Minibinder mutations against a Spirochaetaceae VapC toxin

The target is a VapC family toxin from a type II toxin-antitoxin system of a Spirochaetaceae bacterium. Its site is made mostly of helices and loops, with hydrophobic side chains alongside acidic and basic ones.

Target sequence: MCVANLEDQRLLLDTHVLLWMLIGSPRMRDSPQRAAIESAAERDALSASAISVWEITAMQHHGVLRFAMPLEQWLEQALDSPGLRMIAIDPQISFAAATLPGDFDGDFADRCIVATARTHNRLLVTADPRIHRYAAHGYLRTIGIGKAER

Starting binder, 92 residues: MRGLFGRLDPGEGLLTIAGHEQFDEVYDIWKEVIRNPNATEAQLERALERLRKAYEDYLRVAKDPKEIKAVRETYLDVRGQIEEKLRRVRAQ

Folding the sequences together gives this model.
Amino acid sequence: MCVANLEDQRLLLDTHVLLWMLIGSPRMRDSPQRAAIESAAERDALSASAISVWEITAMQHHGVLRFAMPLEQWLEQALDSPGLRMIAIDPQISFAAATLPGDFDGDFADRCIVATARTHNRLLVTADPRIHRYAAHGYLRTIGIGKAER
Amino acid sequence: MRGLFGRLDPGEGLLTIAGHEQFDEVYDIWKEVIRNPNATEAQLERALERLRKAYEDYLRVAKDPKEIKAVRETYLDVRGQIEEKLRRVRAQ
Repeated sequence: MCVANLEDQRLLLDTHVLLWMLIGSPRMRDSPQRAAIESAAERDALSASAISVWEITAMQHHGVLRFAMPLEQWLEQALDSPGLRMIAIDPQISFAAATLPGDFDGDFADRCIVATARTHNRLLVTADPRIHRYAAHGYLRTIGIGKAER
Repeated sequence: MRGLFGRLDPGEGLLTIAGHEQFDEVYDIWKEVIRNPNATEAQLERALERLRKAYEDYLRVAKDPKEIKAVRETYLDVRGQIEEKLRRVRAQ
């Protein structure tokens, strides 16, 4: 059970999980996944996809997200986070994203993230139920985020 | 040695439509209708209702007047974008 043994895992963060971690979101504060993510960073086993930079930028461009500092400055500091590695979208990942097995109804960014997790054999940390449904068919390993009590 | 959690807390919070707790709603609305040039009338109508609910949920727990003002401005802006797309779709 690789899910039950997170201390050994190499992790890939979906865009929203990366954001929740960096901004200190209540969604992460009491989650057991927060500690696992910190442990992965300490072991140089934590990564995110370069497509997440595009997603964050696009959301701000559309006015959906706003930061108290200029976005470029925020991103520079985010990418300089100790223990966080960015995985580029190279030709191998581009090909994998276009040829994912089975039926996956995620958009291009979702496909890039899933392909990165598959290609680099990472446990994908995400709250996206569409990705979890795809993973349930055996195409990748995923783990969700516990929700803050409502 | 140093944690990731909260490393880039913006001080005034992430200024979304609904604050940090509703980020996945905002992300879903962005993906479904704002980024999507082919959003349907039904999707746009659903997005407006989800956006309104997320904003109302934020207001129930919101405390900082400066944050509330910024979130309200963001809500009105995003609502306007969705409403404009809805008008275009209905005119077709």

All structures and outcomes here come from computed predictions, with no affinity measured. Mutations are in the binder, and each mutant is built on and compared with the best so far, the working design.

Trp30Arg replaces a first-helix tryptophan that lies against target Ala58, Met59, His62 and Val64 and hydrogen bonds to that histidine. Predicted binding is far weaker. The mutant cannot be placed reliably, but a charged side chain probably suits this largely nonpolar patch poorly.

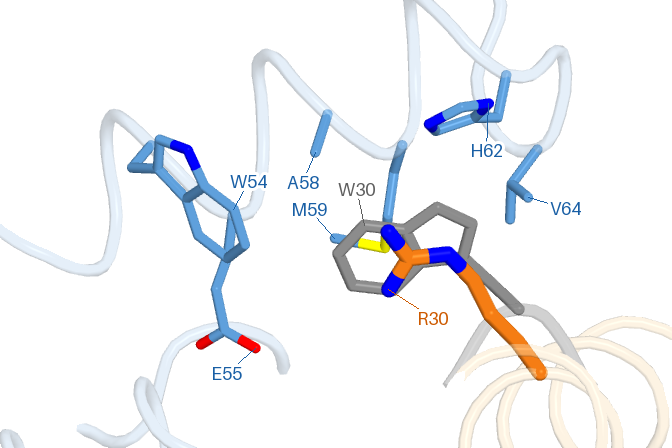
Trp30Arg near target Ala58, Met59, His62 and Val64, with the old side chain gray, the new one orange and target residues blue. Throughout, dashed lines are the polar contacts of just the one model drawn; the text counts only contacts that most of the models share.

Gly6Asn, Ile34Arg and Asp77Glu change residues that respectively make a backbone hydrogen bond to target Met21, touch target His62 and pair with target Arg66. The set is predicted to weaken binding and is dropped. Binder Asn6 keeps the backbone bond, Arg34 reaches target Trp54 and Asp107, and Glu77 rests on target Gly63. The new salt bridge to target Asp107 may not repay the one lost.

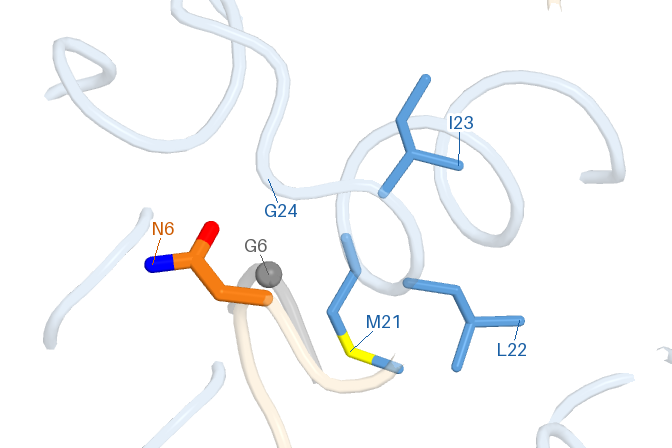
Gly6Asn beside target Met21, Leu22, Ile23 and Gly24.

Leu14Met, Leu15Ala and Arg35Met come together. Binder Leu14 touches target Ile23, Leu65 and Phe67, Leu15 bonds to the backbone of target Arg66, and Arg35 meets target Trp54 and Asp107. Predicted binding is about the same, so the working design stays. Binder Met14 retains only target Phe67, Ala15 disengages, and Met35 touches target Trp54 and His62 without the salt bridge. The lost contacts seem dispensable or compensated.

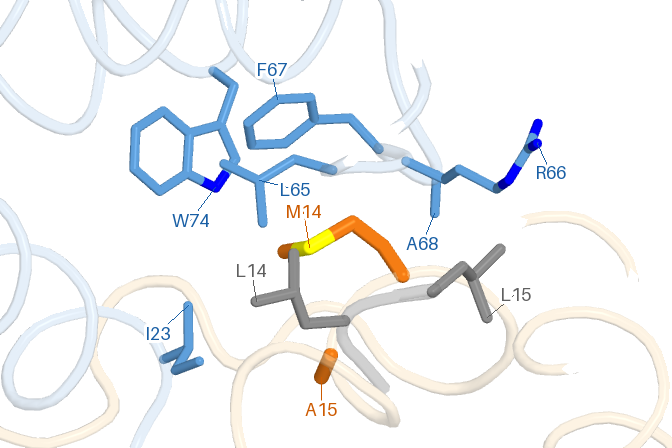
Leu14Met and Leu15Ala near target Ile23, Leu65, Arg66 and Phe67.

Arg2Ser changes a loop residue with no stable contact, and Gln81Leu a third-helix residue bonded to the backbone of target His62. Predicted binding is stronger, and both are carried forward. Binder Ser2 makes a backbone hydrogen bond to target Glu42, while Leu81 lies against target His62. Either the loop attachment or the nonpolar packing could account for the gain.

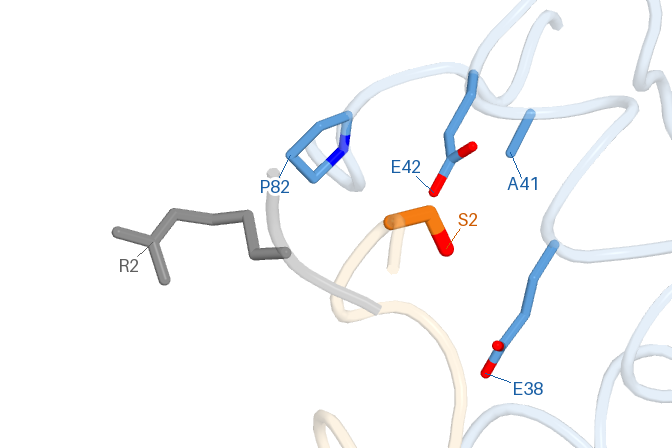
Arg2Ser near target Glu38, Ala41, Glu42 and Pro82.

Ser2Asn alters the serine bonded to target Glu42, and Val26Ala shortens a side chain resting on target Val64. The pair is expected to hurt and is set aside. Binder Asn2 has no lasting contact, and Ala26 only grazes the target valine. Either loss could matter.

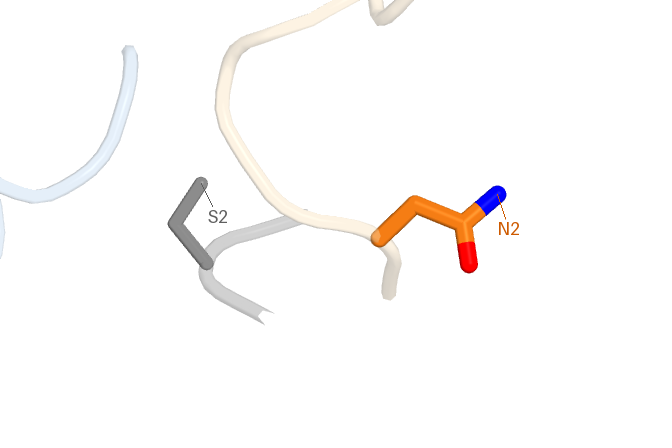
Ser2Asn, with the old binder laid onto the new pose and no target residue close enough to draw.

Phe5Leu, Val26Ala and Lys66Glu change a loop residue among target Met21, Gly24, Met28, Arg29 and Arg34, the valine on target Val64, and a lysine without a stable partner. Predicted binding is weaker, and the mutant is dropped. Binder Leu5 keeps the same neighbours, Ala26 scarcely reaches the target, and Glu66 makes no steady contact. The contacts do not single out a cause.

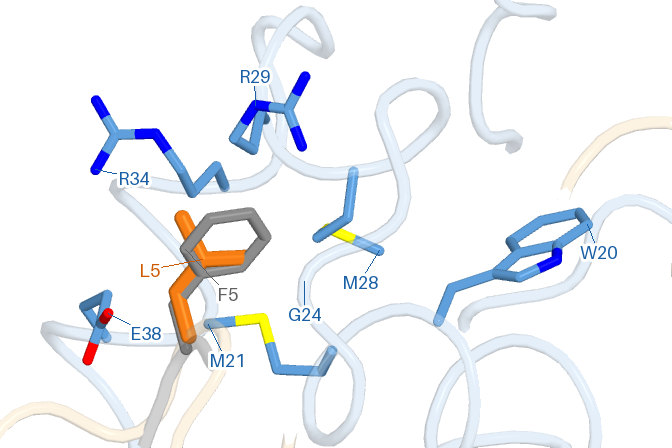
Phe5Leu among target Met21, Gly24, Met28, Arg29 and Arg34.

Leu4Tyr, Arg7Met and Ala18Leu form another mutant. Binder Leu4 touches target Met21 and Leu22, Arg7 hydrogen bonds to target Leu22, Gln77 and Ser81, and Ala18 has no regular partner. Together they are predicted to weaken binding, and none is kept. Binder Tyr4 shifts to target Ala41 and Pro82, Met7 loses the hydrogen bonds, and Leu18 stays free. A loosened N-terminal loop is a plausible cause.

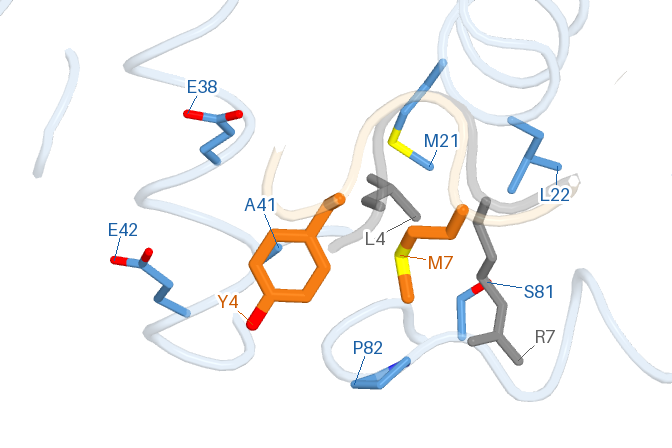
Leu4Tyr and Arg7Met near target Met21, Leu22, Ala41, Ser81 and Pro82.

Phe5Leu, Gln22Phe and Val26Ala alter the ring beside target Met21 and Met28, a first-helix glutamine with no stable contact, and the valine on target Val64. This combination is expected to help and becomes the working design. Binder Leu5 keeps the packing and, like Leu4, gains a backbone bond to target Glu38. Binder Phe22 has no steady contact, and Ala26 only brushes the target. Having Gln22Phe instead of Lys66Glu thus reverses the outcome, presumably indirectly, since neither position engages the target.

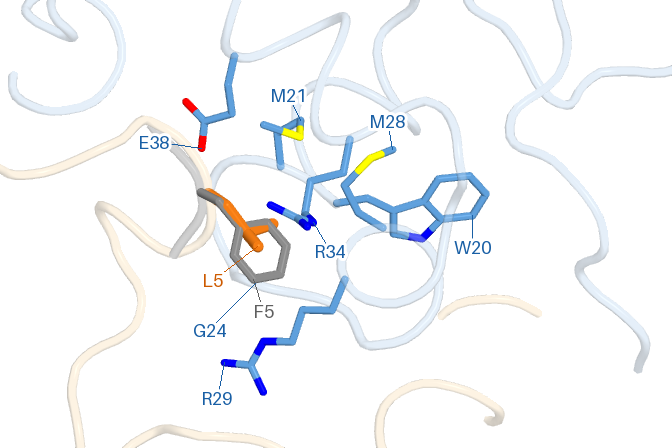
Phe5Leu near target Met21, Met28, Arg34 and Glu38.

Leu14Tyr enlarges a loop residue that now only skims target Arg29. Predicted binding weakens, so leucine stays. The tyrosine finds no partner, and hydrogen bonds from binder Arg7 to target Ser81 and from binder Tyr27 to target His16 disappear. The ring may shift how the binder sits.

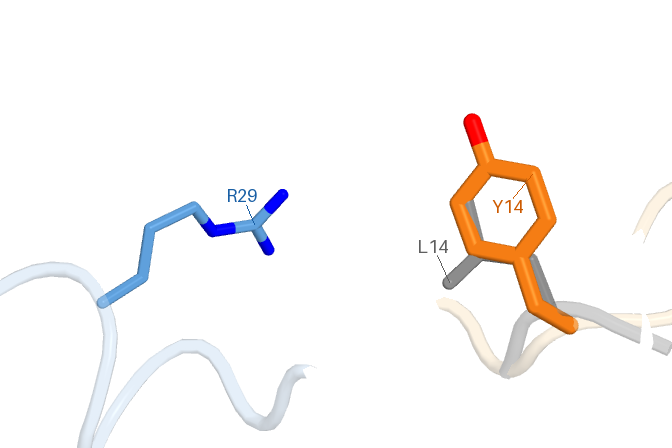
Leu14Tyr beside target Arg29.

Leu15Gln changes a loop residue that currently has no stable target contact. It is predicted to strengthen binding and is carried forward. The glutamine has no stable contact either, though binder Ile17 now meets target Pro26 and binder Phe23 meets target Leu65, while some other contacts lapse. A polar residue may favor a different loop arrangement.

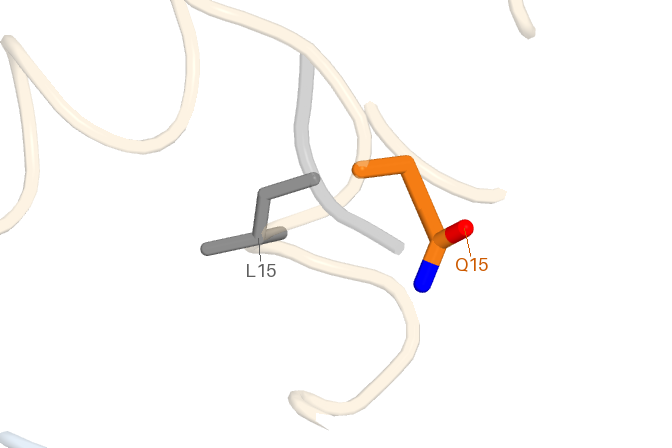
Leu15Gln, with no target residue close enough to draw.

Arg7Tyr, Arg35His and Leu81Ile replace the arginine bonded to target Leu22, Gln77 and Ser81, the arginine on target Trp54 and Asp107, and the leucine on target His62. The set is expected to hurt and is not adopted. Binder Tyr7 packs in place but keeps only its backbone bond to target Leu22, His35 trades the salt bridge for a hydrogen bond to target Glu55, and Ile81 still touches target His62. Losing the arginines' polar contacts may be the cost.

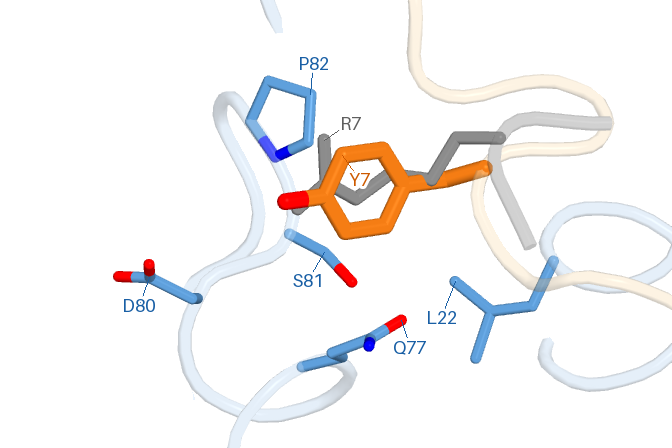
Arg7Tyr near target Leu22, Gln77, Ser81 and Pro82.

Gly3Tyr alters a glycine just within reach of target Glu38, and Asp24Gln an aspartate hydrogen bonded to target His16 and Trp20. Predicted binding is weaker, leaving the working design unchanged. Binder Tyr3 gains a backbone bond to target Glu38 and touches target Glu42, while Gln24 holds only target Trp20. The short acidic side chain may fit better beside the histidine, though the glycine's flexibility could also matter.

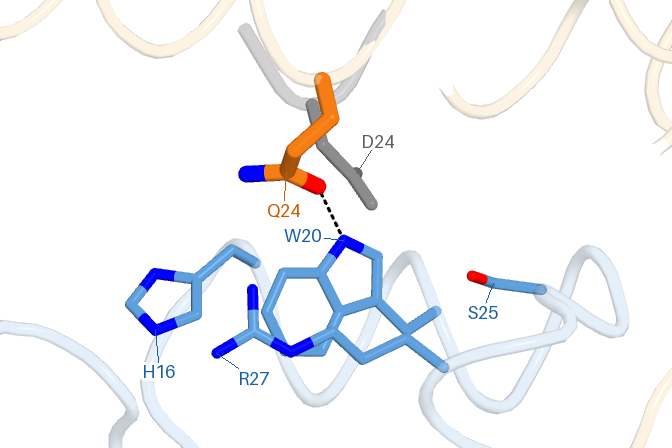
Asp24Gln near target His16, Trp20, Ser25 and Arg27.

Met1Phe, His20Asp and Ala70Lys change a free terminal residue, a histidine against target Ile23, Ser25 and Pro26, and an alanine grazing target Arg66. They are predicted to weaken binding greatly and are discarded. Binder Phe1 touches target Glu42, Asp20 bonds to target Ser25 but leaves target Ile23, and Lys70 lies against target Arg66. Lost ring packing and neighbouring positive charges are both possible causes.

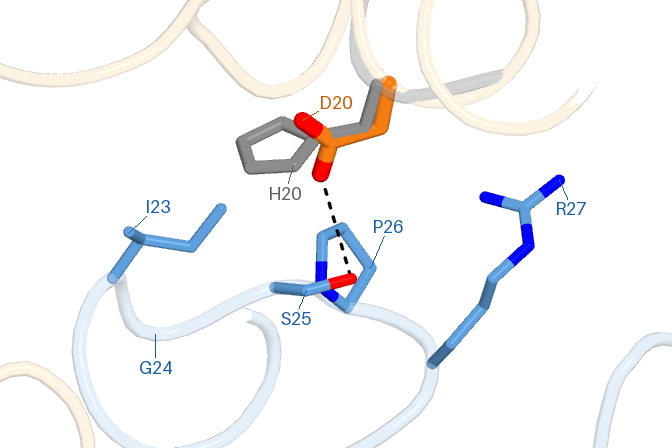
His20Asp beside target Ile23, Ser25 and Pro26.

Trp30Ile replaces the ring covering target Ala58, Met59, His62 and Val64. The mutation is expected to hurt, so tryptophan remains. Isoleucine misses target Ala58, and the binder's third helix loses packing against target Gly63 and Val64. Taken with Trp30Arg, this suggests the patch prefers a side chain both broad and hydrophobic.

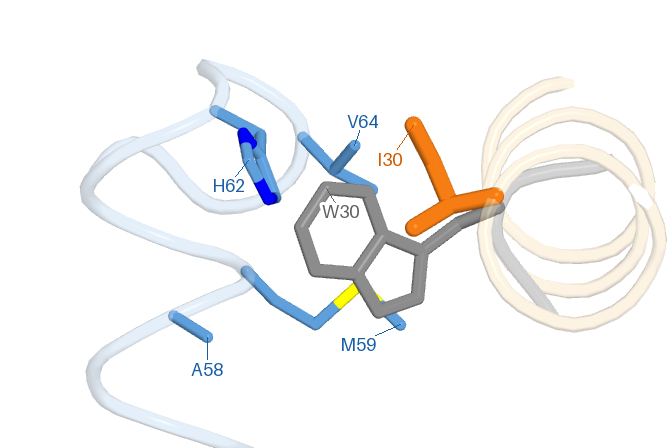
Trp30Ile against target Ala58, Met59, His62 and Val64.

Lys31Ala changes a lysine salt bridged to target Glu55, Asp107 and Asp110, near target Arg130, while Glu73Ile changes a residue with a backbone bond to target Arg66. Predicted binding is much weaker, and neither is kept. Binder Ala31 loses contact, and Ile73 merely rests on target Arg66. Leaving the acidic cluster without its lysine is a likely cause, though the mutations are not tested separately.

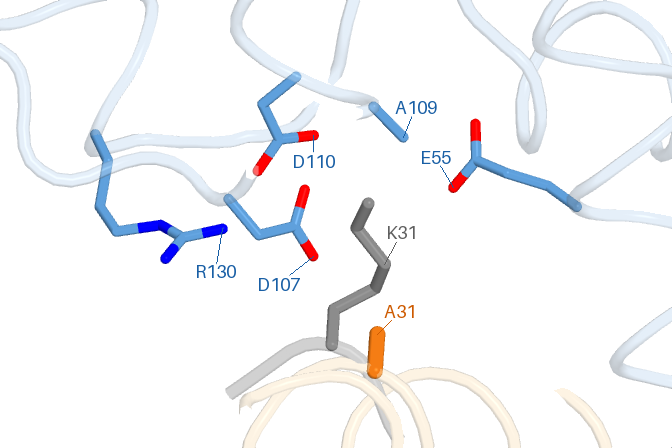
Lys31Ala near target Glu55, Asp107, Asp110 and Arg130.

The best design carries Arg2Ser, Phe5Leu, Leu15Gln, Gln22Phe, Val26Ala and Gln81Leu. Its predicted binding is far stronger than the starting binder's, and its interface is modelled with confidence.

Final sequence: MSGLLGRLDPGEGLQTIAGHEFFDEAYDIWKEVIRNPNATEAQLERALERLRKAYEDYLRVAKDPKEIKAVRETYLDVRGLIEEKLRRVRAQ

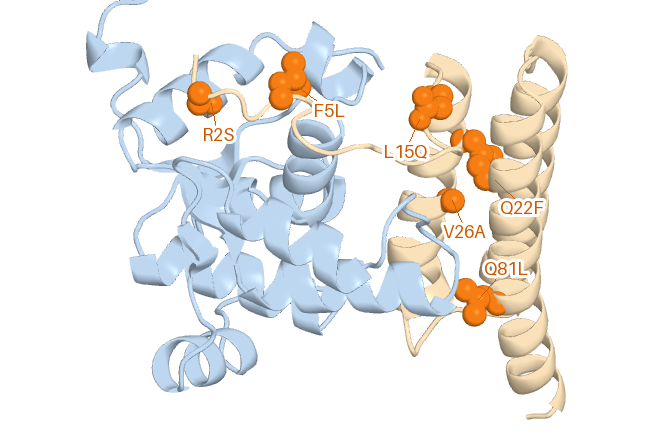
The final complex, with the target pale blue, the binder pale orange and side chains that differ from the start as orange spheres.

The predictions favor a large aromatic at binder position 30, covering the target patch around Met59 and His62. Evidence from combined mutations also favors the binder's positive Lys31 at the acidic cluster, the His20 ring by target Pro26, Asp24 bonding to target His16 and Trp20, and Arg7 bonding to target Gln77 and Ser81. In the final model, binder Leu4, Leu5 and Leu8 supply hydrophobic loop packing, binder Asp77 pairs with target Arg66, and binder Leu81 lies on target His62. Away from direct contact, glutamine is preferred to leucine at binder position 15. The predictions argue against arginine or isoleucine at binder position 30, tyrosine at 14 and, less certainly, removing the charges at 7, 24 and 31 or putting an acid at 20.